# Editing a minibinder against the RNA-binding protein KhpA

Target, KhpA from Chloroflexota (possibly a single domain): MKDLIEYIARSLVDQVDKVEVTQQKGPGGKIKFELRVAREDMGRVIGKGGKVANAMRVLLRVAAARDEKQATLDVIEPK

Starting binder, 70 residues: DDEEFEEKIVAIFKELGDALIEKVKEGEKEKVEEFLEAARELVKEMDEKYREVFEKALEEVEKAIKKASQ

Predicted structure:
């Protein structure tokens, strides 16, 4: 699951070395993934109308269901 | 570099494809179609140098799902 998000994000961004994916426990034992990219790449991973981020969420949901888990994805704005 | 990236993408999509085949057998075709649509949208937005790798991986998943649904 983490690898899926990481490889997709690396395929979308200019600054590949700034891609970071972290995994945290969410409410009810769900998994929360946080994707961090360079500020210049935020638009690439979110996409027009959030379509890219939503597509990643769909793929993540299928991957999580394989292991009978639920997962969410947040794109985190860099400081 | 490119060959390692391609191998990892193919492996990941193969694992997802196997999970989707199980969903088809369970009658959850809507989830399978949702995945395929999302994957196609992502491939369209990818950098040109990565697009072909993902297209190949997606084509193999689609073939496997079609074959298993017969």
């Amino acid at each position: 699951m983490k690898d899926l998000i990481e490889y997709i994000a690396r395929s979308l961004v200019d600054q590949v070395d700034k891609v970071e994916v972290t995994q945290q426990k969410g409410p009810g034992g769900k998994i929360k993934f946080e994707l961090r990219v360079a500020r210049e790449d935020m638009g690439r991973v979110i996409g027009k109308g959030g379509k890219v981020a939503n597509a990643m969420r769909v793929l993540l949901r299928v991957a999580a269901a394989r292991d009978e888990k639920q997962a969410t994805l947040d794109v985190i704005e860099p400081k | 570099d490119d060959e390692e990236f391609e191998e990892k993408i193919v492996a990941i999509f193969k694992e997802l494809g196997d999970a989707l085949i199980e969903k088809v057998k369970e009658g959850e075709k809507e989830k399978v179609e949702e995945f395929l649509e999302a994957a196609r949208e992502l491939v369209k937005e990818m950098d040109e140098k990565y697009r072909e790798v993902f297209e190949k991986a997606l084509e193999e998943v689609e073939k496997a799902i079609k074959k298993a649904s017969q």

The site was largely helical, with a nonpolar surface formed by target Leu4, Tyr7, Ile8, Val52, Ala55, Met56, Val58, Leu59, Val62 and Ala63. Target Asp3, Ser11, Lys51, Arg61 and Arg66 offered polar partners. The binder engaged it mainly through helices 1 and 2, helped by the following loop and helix 3.

All structures and changes in binding were computed, and none was checked by experiment. Each mutant was made from and compared with the running best, initially the starting binder.

## 1. Mutant E34P, Y50I, F54D

Binder Glu34 touched target Val58 and paired with Arg61, while binder Tyr50 and Phe54 met target Ser11, with Phe54 also reaching Ile8. Predicted binding was weaker, and the edits were dropped. No reliable pose emerged. Proline may have disturbed helix 2, or aspartate may have suited the nonpolar surroundings poorly.

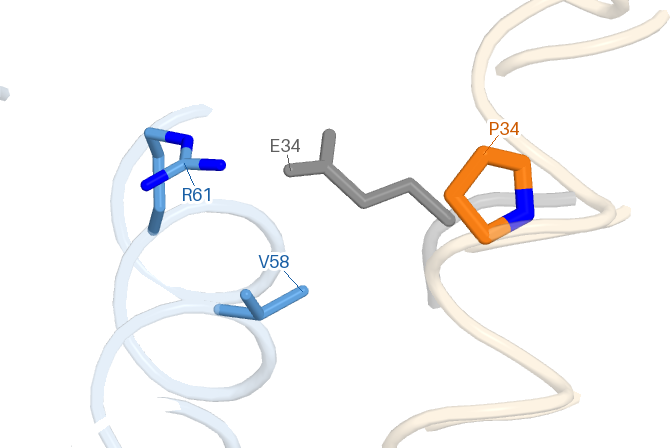
E34P overlaid on the earlier pose near target Val58 and Arg61, with the old side chain gray, the new orange and target residues blue. In every panel, a dashed line is a polar contact in that particular model; a bond that most other predictions lack is treated as absent in the text.

## 2. Mutant L16K

Leu16, in binder helix 1, rested against target Leu4 and Ala63. The edit was predicted to diminish binding and was discarded. The binder's placement became uncertain, plausibly because burying a charge against nonpolar residues is costly.

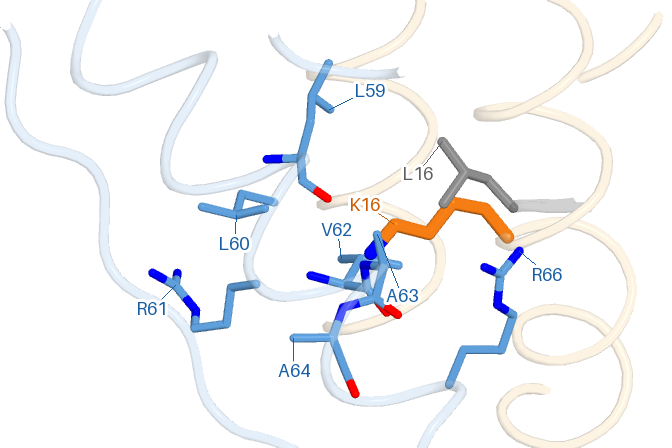
L16K overlaid on the earlier pose near target Leu59, Val62, Ala63 and Arg66.

## 3. Mutant K8L, E15F, L42F

Binder Lys8 hydrogen-bonded to target Tyr7, and binder Glu15 paired with target Arg66. Binder Leu42 sat among target Ile8, Val52, Ala55, Met56 and Leu59. The modelled interaction got weaker, so the running best stood. The pose was unresolved, though phenylalanine may have crowded the space that leucine filled.

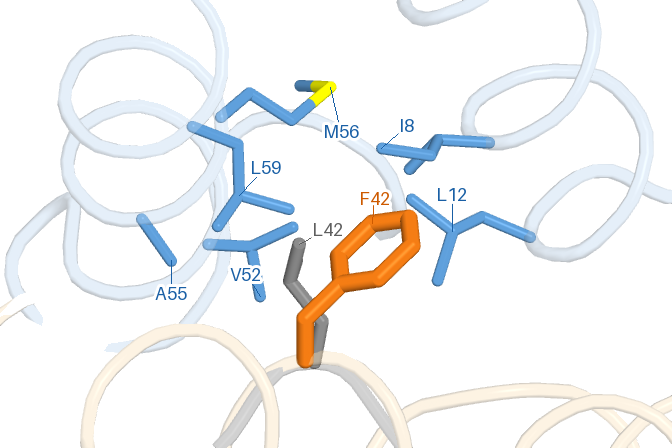
L42F overlaid on the earlier pose among target Ile8, Met56 and Leu59.

## 4. Mutant A38S, M46I, E48P

Binder Ala38 touched target Ala55 and Val58, binder Met46 met target Ser11, and binder Glu48 had no steady partner. A predicted loss followed, and the mutant was set aside. No dependable pose explained it, but proline might have distorted the start of helix 3.

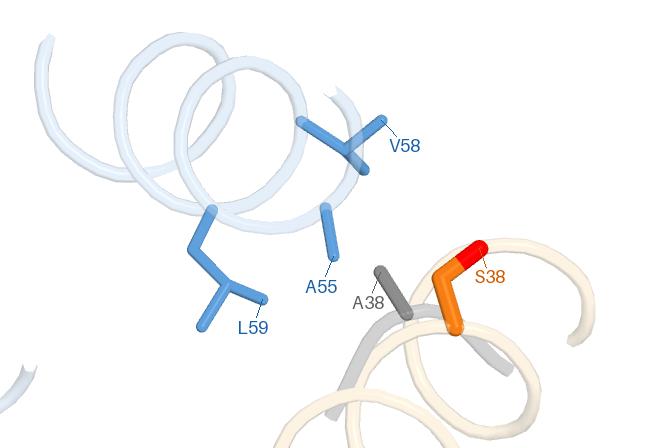
A38S overlaid on the earlier pose beside target Ala55, Val58 and Leu59.

## 5. Mutant E41F

Glu41, in binder helix 2, formed a salt bridge with target Lys51. This mutant was predicted to bind much more tightly and became the running best. Phe41 lay against target Lys51 and Val52, suggesting that covering valine and lysine's hydrocarbon stem was worth more than the charge pair. Elsewhere, binder Lys8 traded its hydrogen bond for a salt bridge with target Asp3, and binder Asp18 replaced Glu15 as the charged partner of target Arg66.

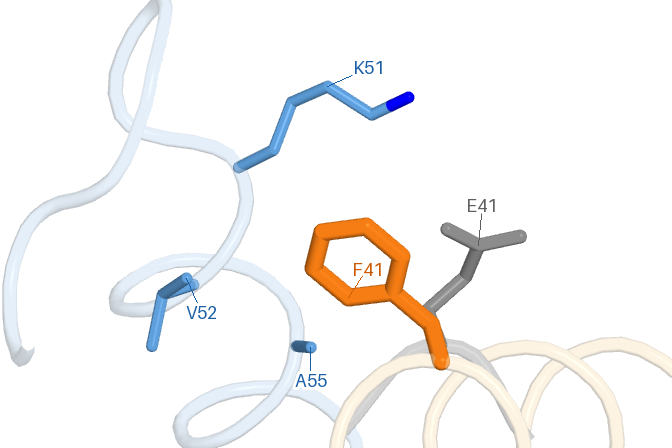
E41F beside target Lys51, Val52 and Ala55.

## 6. Mutant L20W, F41Y, L42R

Binder Leu20 touched target Val62, while binder Phe41 and Leu42 covered the patch around target Val52. Predicted binding was far weaker, and nothing was kept. The complex could not be modelled confidently. Arginine in a nonpolar pocket was a likely cause, although tryptophan's bulk may have contributed.

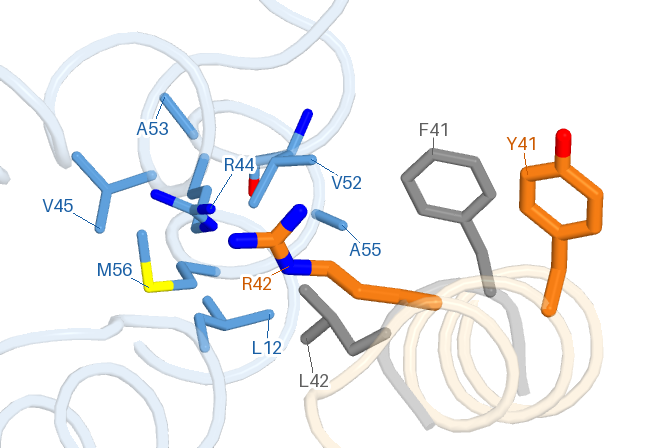
L42R and F41Y overlaid on the earlier pose near target Leu12, Val52 and Met56.

## 7. Mutant K8L, E34F, F54L

Binder Lys8 contacted target Asp3 and Tyr7, Glu34 touched target Val58, and Phe54 met target Ile8 and Ser11. The edits brought a large predicted loss and were dropped. No clear pose remained. Removing lysine's salt bridge may have mattered, but its effect was not isolated.

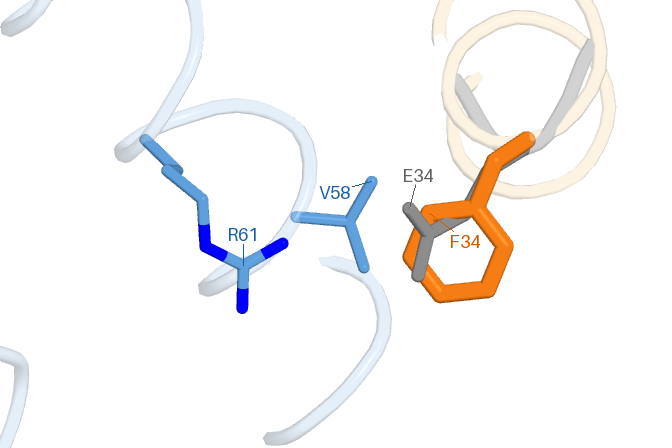
E34F overlaid on the earlier pose near target Val58 and Arg61.

## 8. Mutant F35M, F41Y, L42M

In binder helix 2, Phe35 covered target Leu59 and Val62, while Phe41 and Leu42 shared target Val52. The modelled interaction got much weaker, leaving the running best unchanged. Tyr41 preserved its contacts, but Met35 moved to target Val58 and Met42 lost Val52. The pose shifted and helix 1 lost contacts with target Tyr7, perhaps because flexible methionines seated the binder differently.

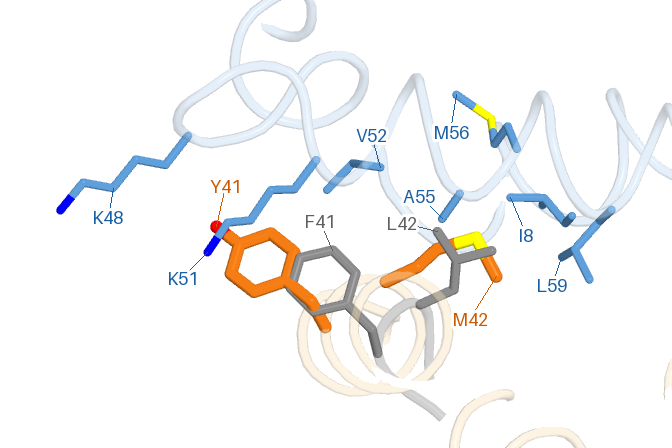
L42M and F41Y near target Ile8, Lys51, Val52 and Met56.

## 9. Mutant E15Y, D18Y, K23L

Binder Glu15 and Asp18 held target Arg66 through a backbone hydrogen bond and a salt bridge, respectively. Binder Lys23 grazed target Val62 and Ala65. Predicted to bind far more weakly, the mutant was discarded. Its placement was unreliable, leaving the loss of negative charge near Arg66 only a possible explanation.

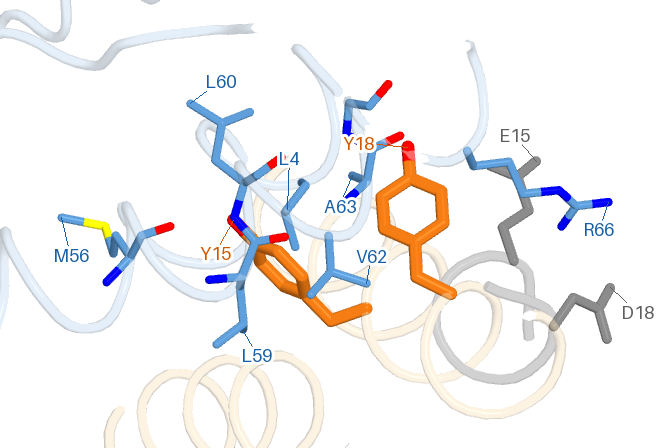
D18Y and E15Y overlaid on the earlier pose near target Val62, Ala63 and Arg66.

## 10. Mutant E15G

Binder Glu15 made a backbone hydrogen bond to target Arg66. Predicted binding was essentially unchanged, and the edit was not adopted. Gly15 kept that bond, suggesting that the side chain added little.

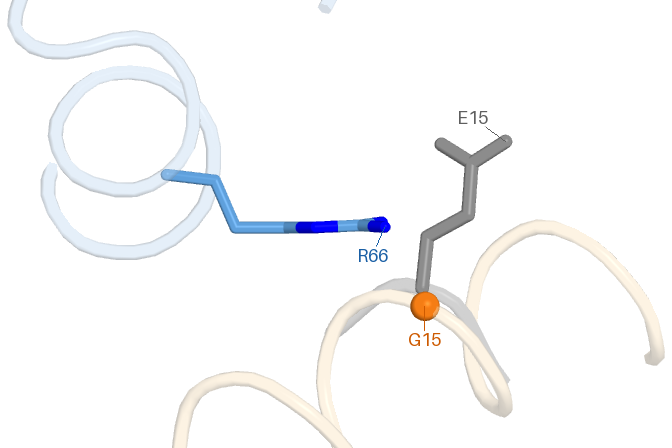
E15G beside target Arg66.

## 11. Mutant E15G, L20V, F41E

Binder Glu15 met target Arg66, Leu20 met target Val62, and Phe41 covered target Lys51 and Val52. The combination was predicted to diminish binding sharply and was rejected. Gly15 only brushed Arg66, Val20 retained Val62, and Glu41 touched target Lys51 and Ala55 but not Val52. Reversing the favorable E41F edit probably explained much of the loss.

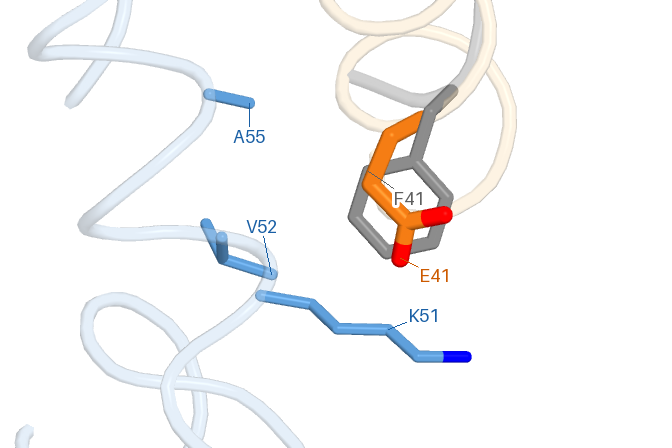
F41E beside target Lys51, Val52 and Ala55.

## 12. Mutant K8Y, L42M, D47T

Binder Lys8 paired with target Asp3, binder Leu42 filled the nonpolar pocket, and binder Asp47 bonded backbone to backbone with target Ser11. The predicted loss was large, so the running best stayed. In a shifted pose, Tyr8 bonded to the backbone of target Met1, Met42 exchanged target Met56 and Leu59 for Leu12, and Thr47 scarcely reached Ser11. Any of these changes could have been responsible.

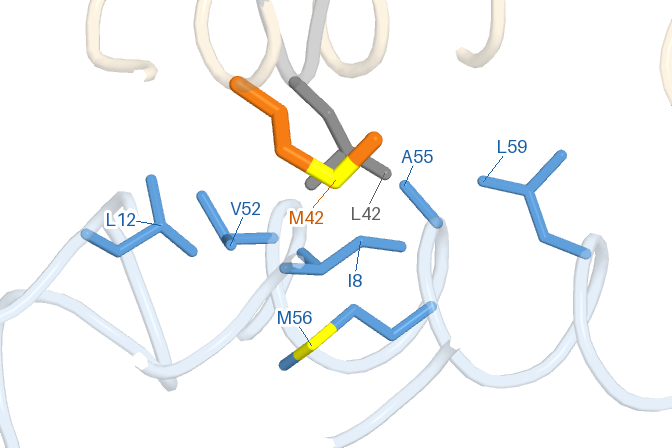
L42M among target Ile8, Leu12, Met56 and Leu59.

## 13. Mutant L42I

Binder Leu42 contacted target Ile8, Val52, Ala55, Met56 and Leu59. Predicted binding was weaker, and leucine was retained. Ile42 no longer reached Ile8 or Val52. Since the two side chains are isomers, the pocket appeared sensitive to shape as well as hydrophobicity.

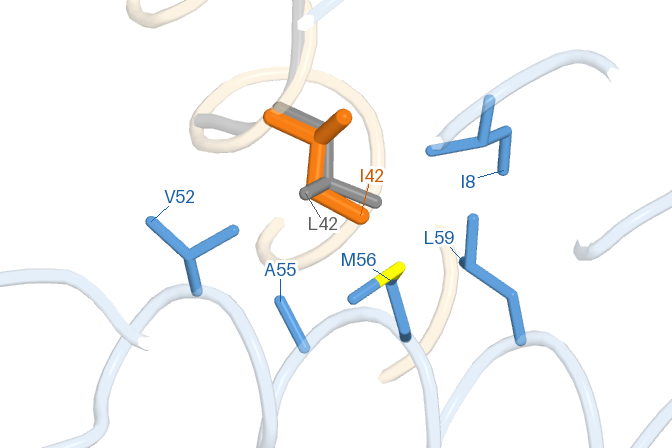
L42I among target Ile8, Val52, Ala55, Met56 and Leu59.

## 14. Mutant L20F

Leu20, in binder helix 1, leaned on target Val62. The modelled interaction became far weaker, and the edit was dropped. Phe20 still touched Val62, but the binder moved and lost its salt bridges to target Asp3 and Arg66. The larger ring probably did not fit the earlier arrangement.

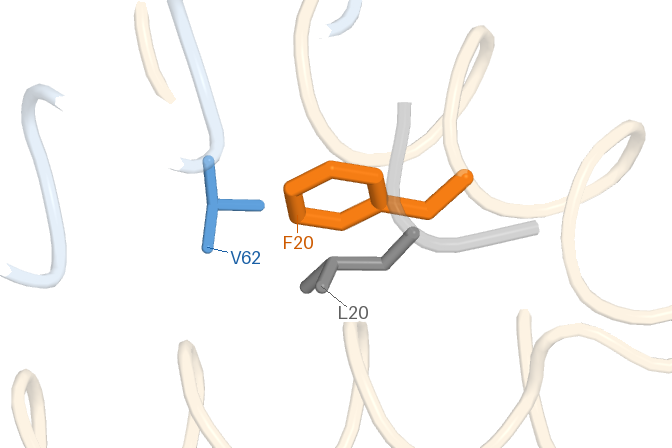
L20F beside target Val62.

## 15. Mutant K31L, M46I, D47K

Lys31, in binder helix 2, had no steady partner. In the binder's loop, Met46 touched target Ile8 and Ser11, and Asp47 bonded to the latter's backbone. The edits were predicted to boost binding and were carried forward. Leu31 reached target Val62, and Ile46 met target Ser11 and Leu12. Lys47 kept the backbone bond and paired with target Asp14, although it also approached the target's positive Arg44. Added nonpolar contact and charge pairing may both have helped.

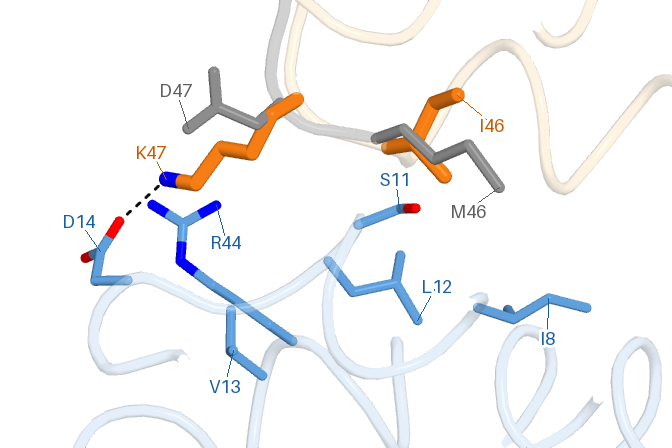
D47K and M46I near target Ser11, Leu12, Asp14 and Arg44.

## 16. Mutant D1S, A38S, E45Q

Binder Asp1 made no lasting contact, Ala38 faced target Ala55 and Val58, and Glu45 touched target Val52. A predicted gain made this the running best. The edited positions had the same partners as before, while binder Lys47 exchanged its salt bridge for a hydrogen bond to the backbone of target Val13. The contacts did not clearly explain the gain.

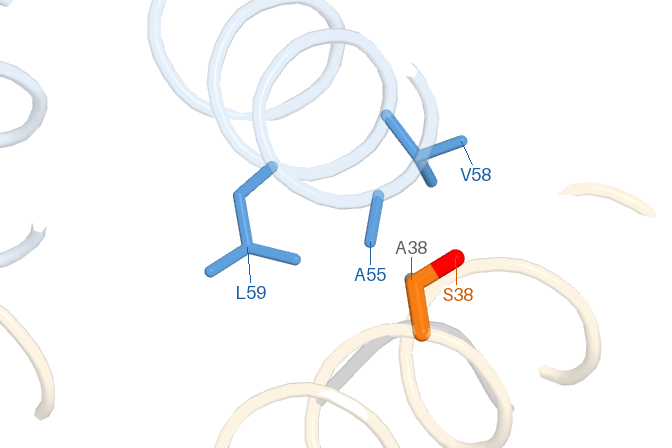
A38S beside target Ala55, Val58 and Leu59.

## 17. Mutant F5A, L16R, F41Y

Binder Phe5 spanned target Tyr7, Arg10 and Ser11. Binder Leu16 touched target Leu4, Val62 and Ala63, and binder Phe41 covered target Lys51 and Val52. Predicted binding was much weaker, and the edits were discarded. Tyr41 retained its partners, but Ala5 kept only Tyr7, and Arg16 kept only Ala63 while nearing target Arg66. Lost packing and charge repulsion were plausible causes.

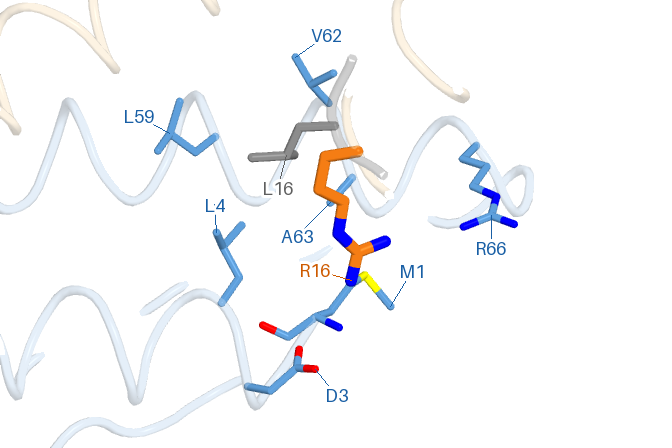
L16R near target Leu4, Val62, Ala63 and Arg66.

## 18. Mutant K66E

Lys66, in binder helix 3, had no stable target contact. The modelled interaction was about as strong as before, and the running best stood. Glu66 also lacked a partner, which probably explained why the charge reversal was tolerated.

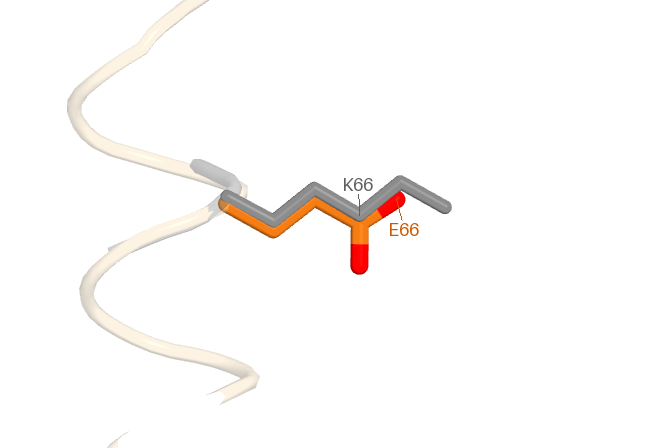
K66E on the binder, with no target residue close enough to draw.

## The final design and the target's preferences

Mutant 16 was the overall best, carrying D1S, K31L, A38S, E41F, E45Q, M46I and D47K. Its interface was modelled confidently, and it was predicted to bind far more tightly than the starting binder.

Final binder: SDEEFEEKIVAIFKELGDALIEKVKEGEKELVEEFLESARFLVKQIKEKYREVFEKALEEVEKAIKKASQ

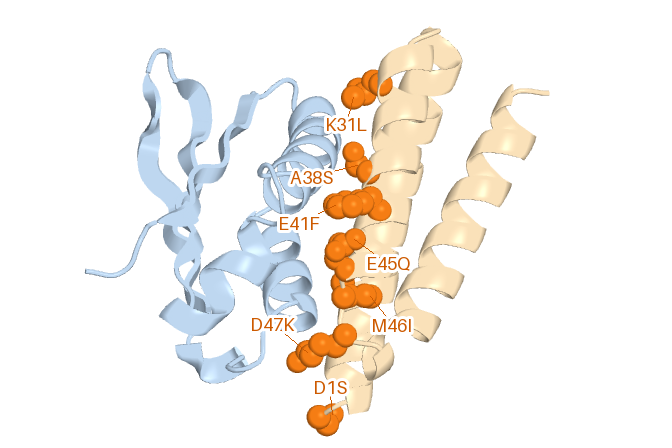
The final complex, with the target pale blue, the binder pale orange and side chains that differ from the start as orange spheres.

The predictions favored a closely fitted nonpolar binder face. Single edits supported phenylalanine at 41 against target Lys51 and Val52, leucine at 42 against target Ala55, Met56 and Leu59, and leucines at 16 and 20 around target Val62. Binder Phe5, Ile9 and Ile12 covered target Tyr7, and binder Phe35 covered target Leu59, though none was tested alone.

Combined edits gave less direct support to binder Leu31, Ile46, a small residue at 38, Lys8 near target Asp3, and Lys47 with its backbone bond to target Ser11. Binder positions 15 and 66 each tolerated a single edit.

The predictions disfavored positive charge at binder position 16, aromatic bulk at 20, glutamate at 41 and reshaping Leu42. Helical prolines and tyrosine at 41 appeared only in losing combinations, so their individual costs remained uncertain.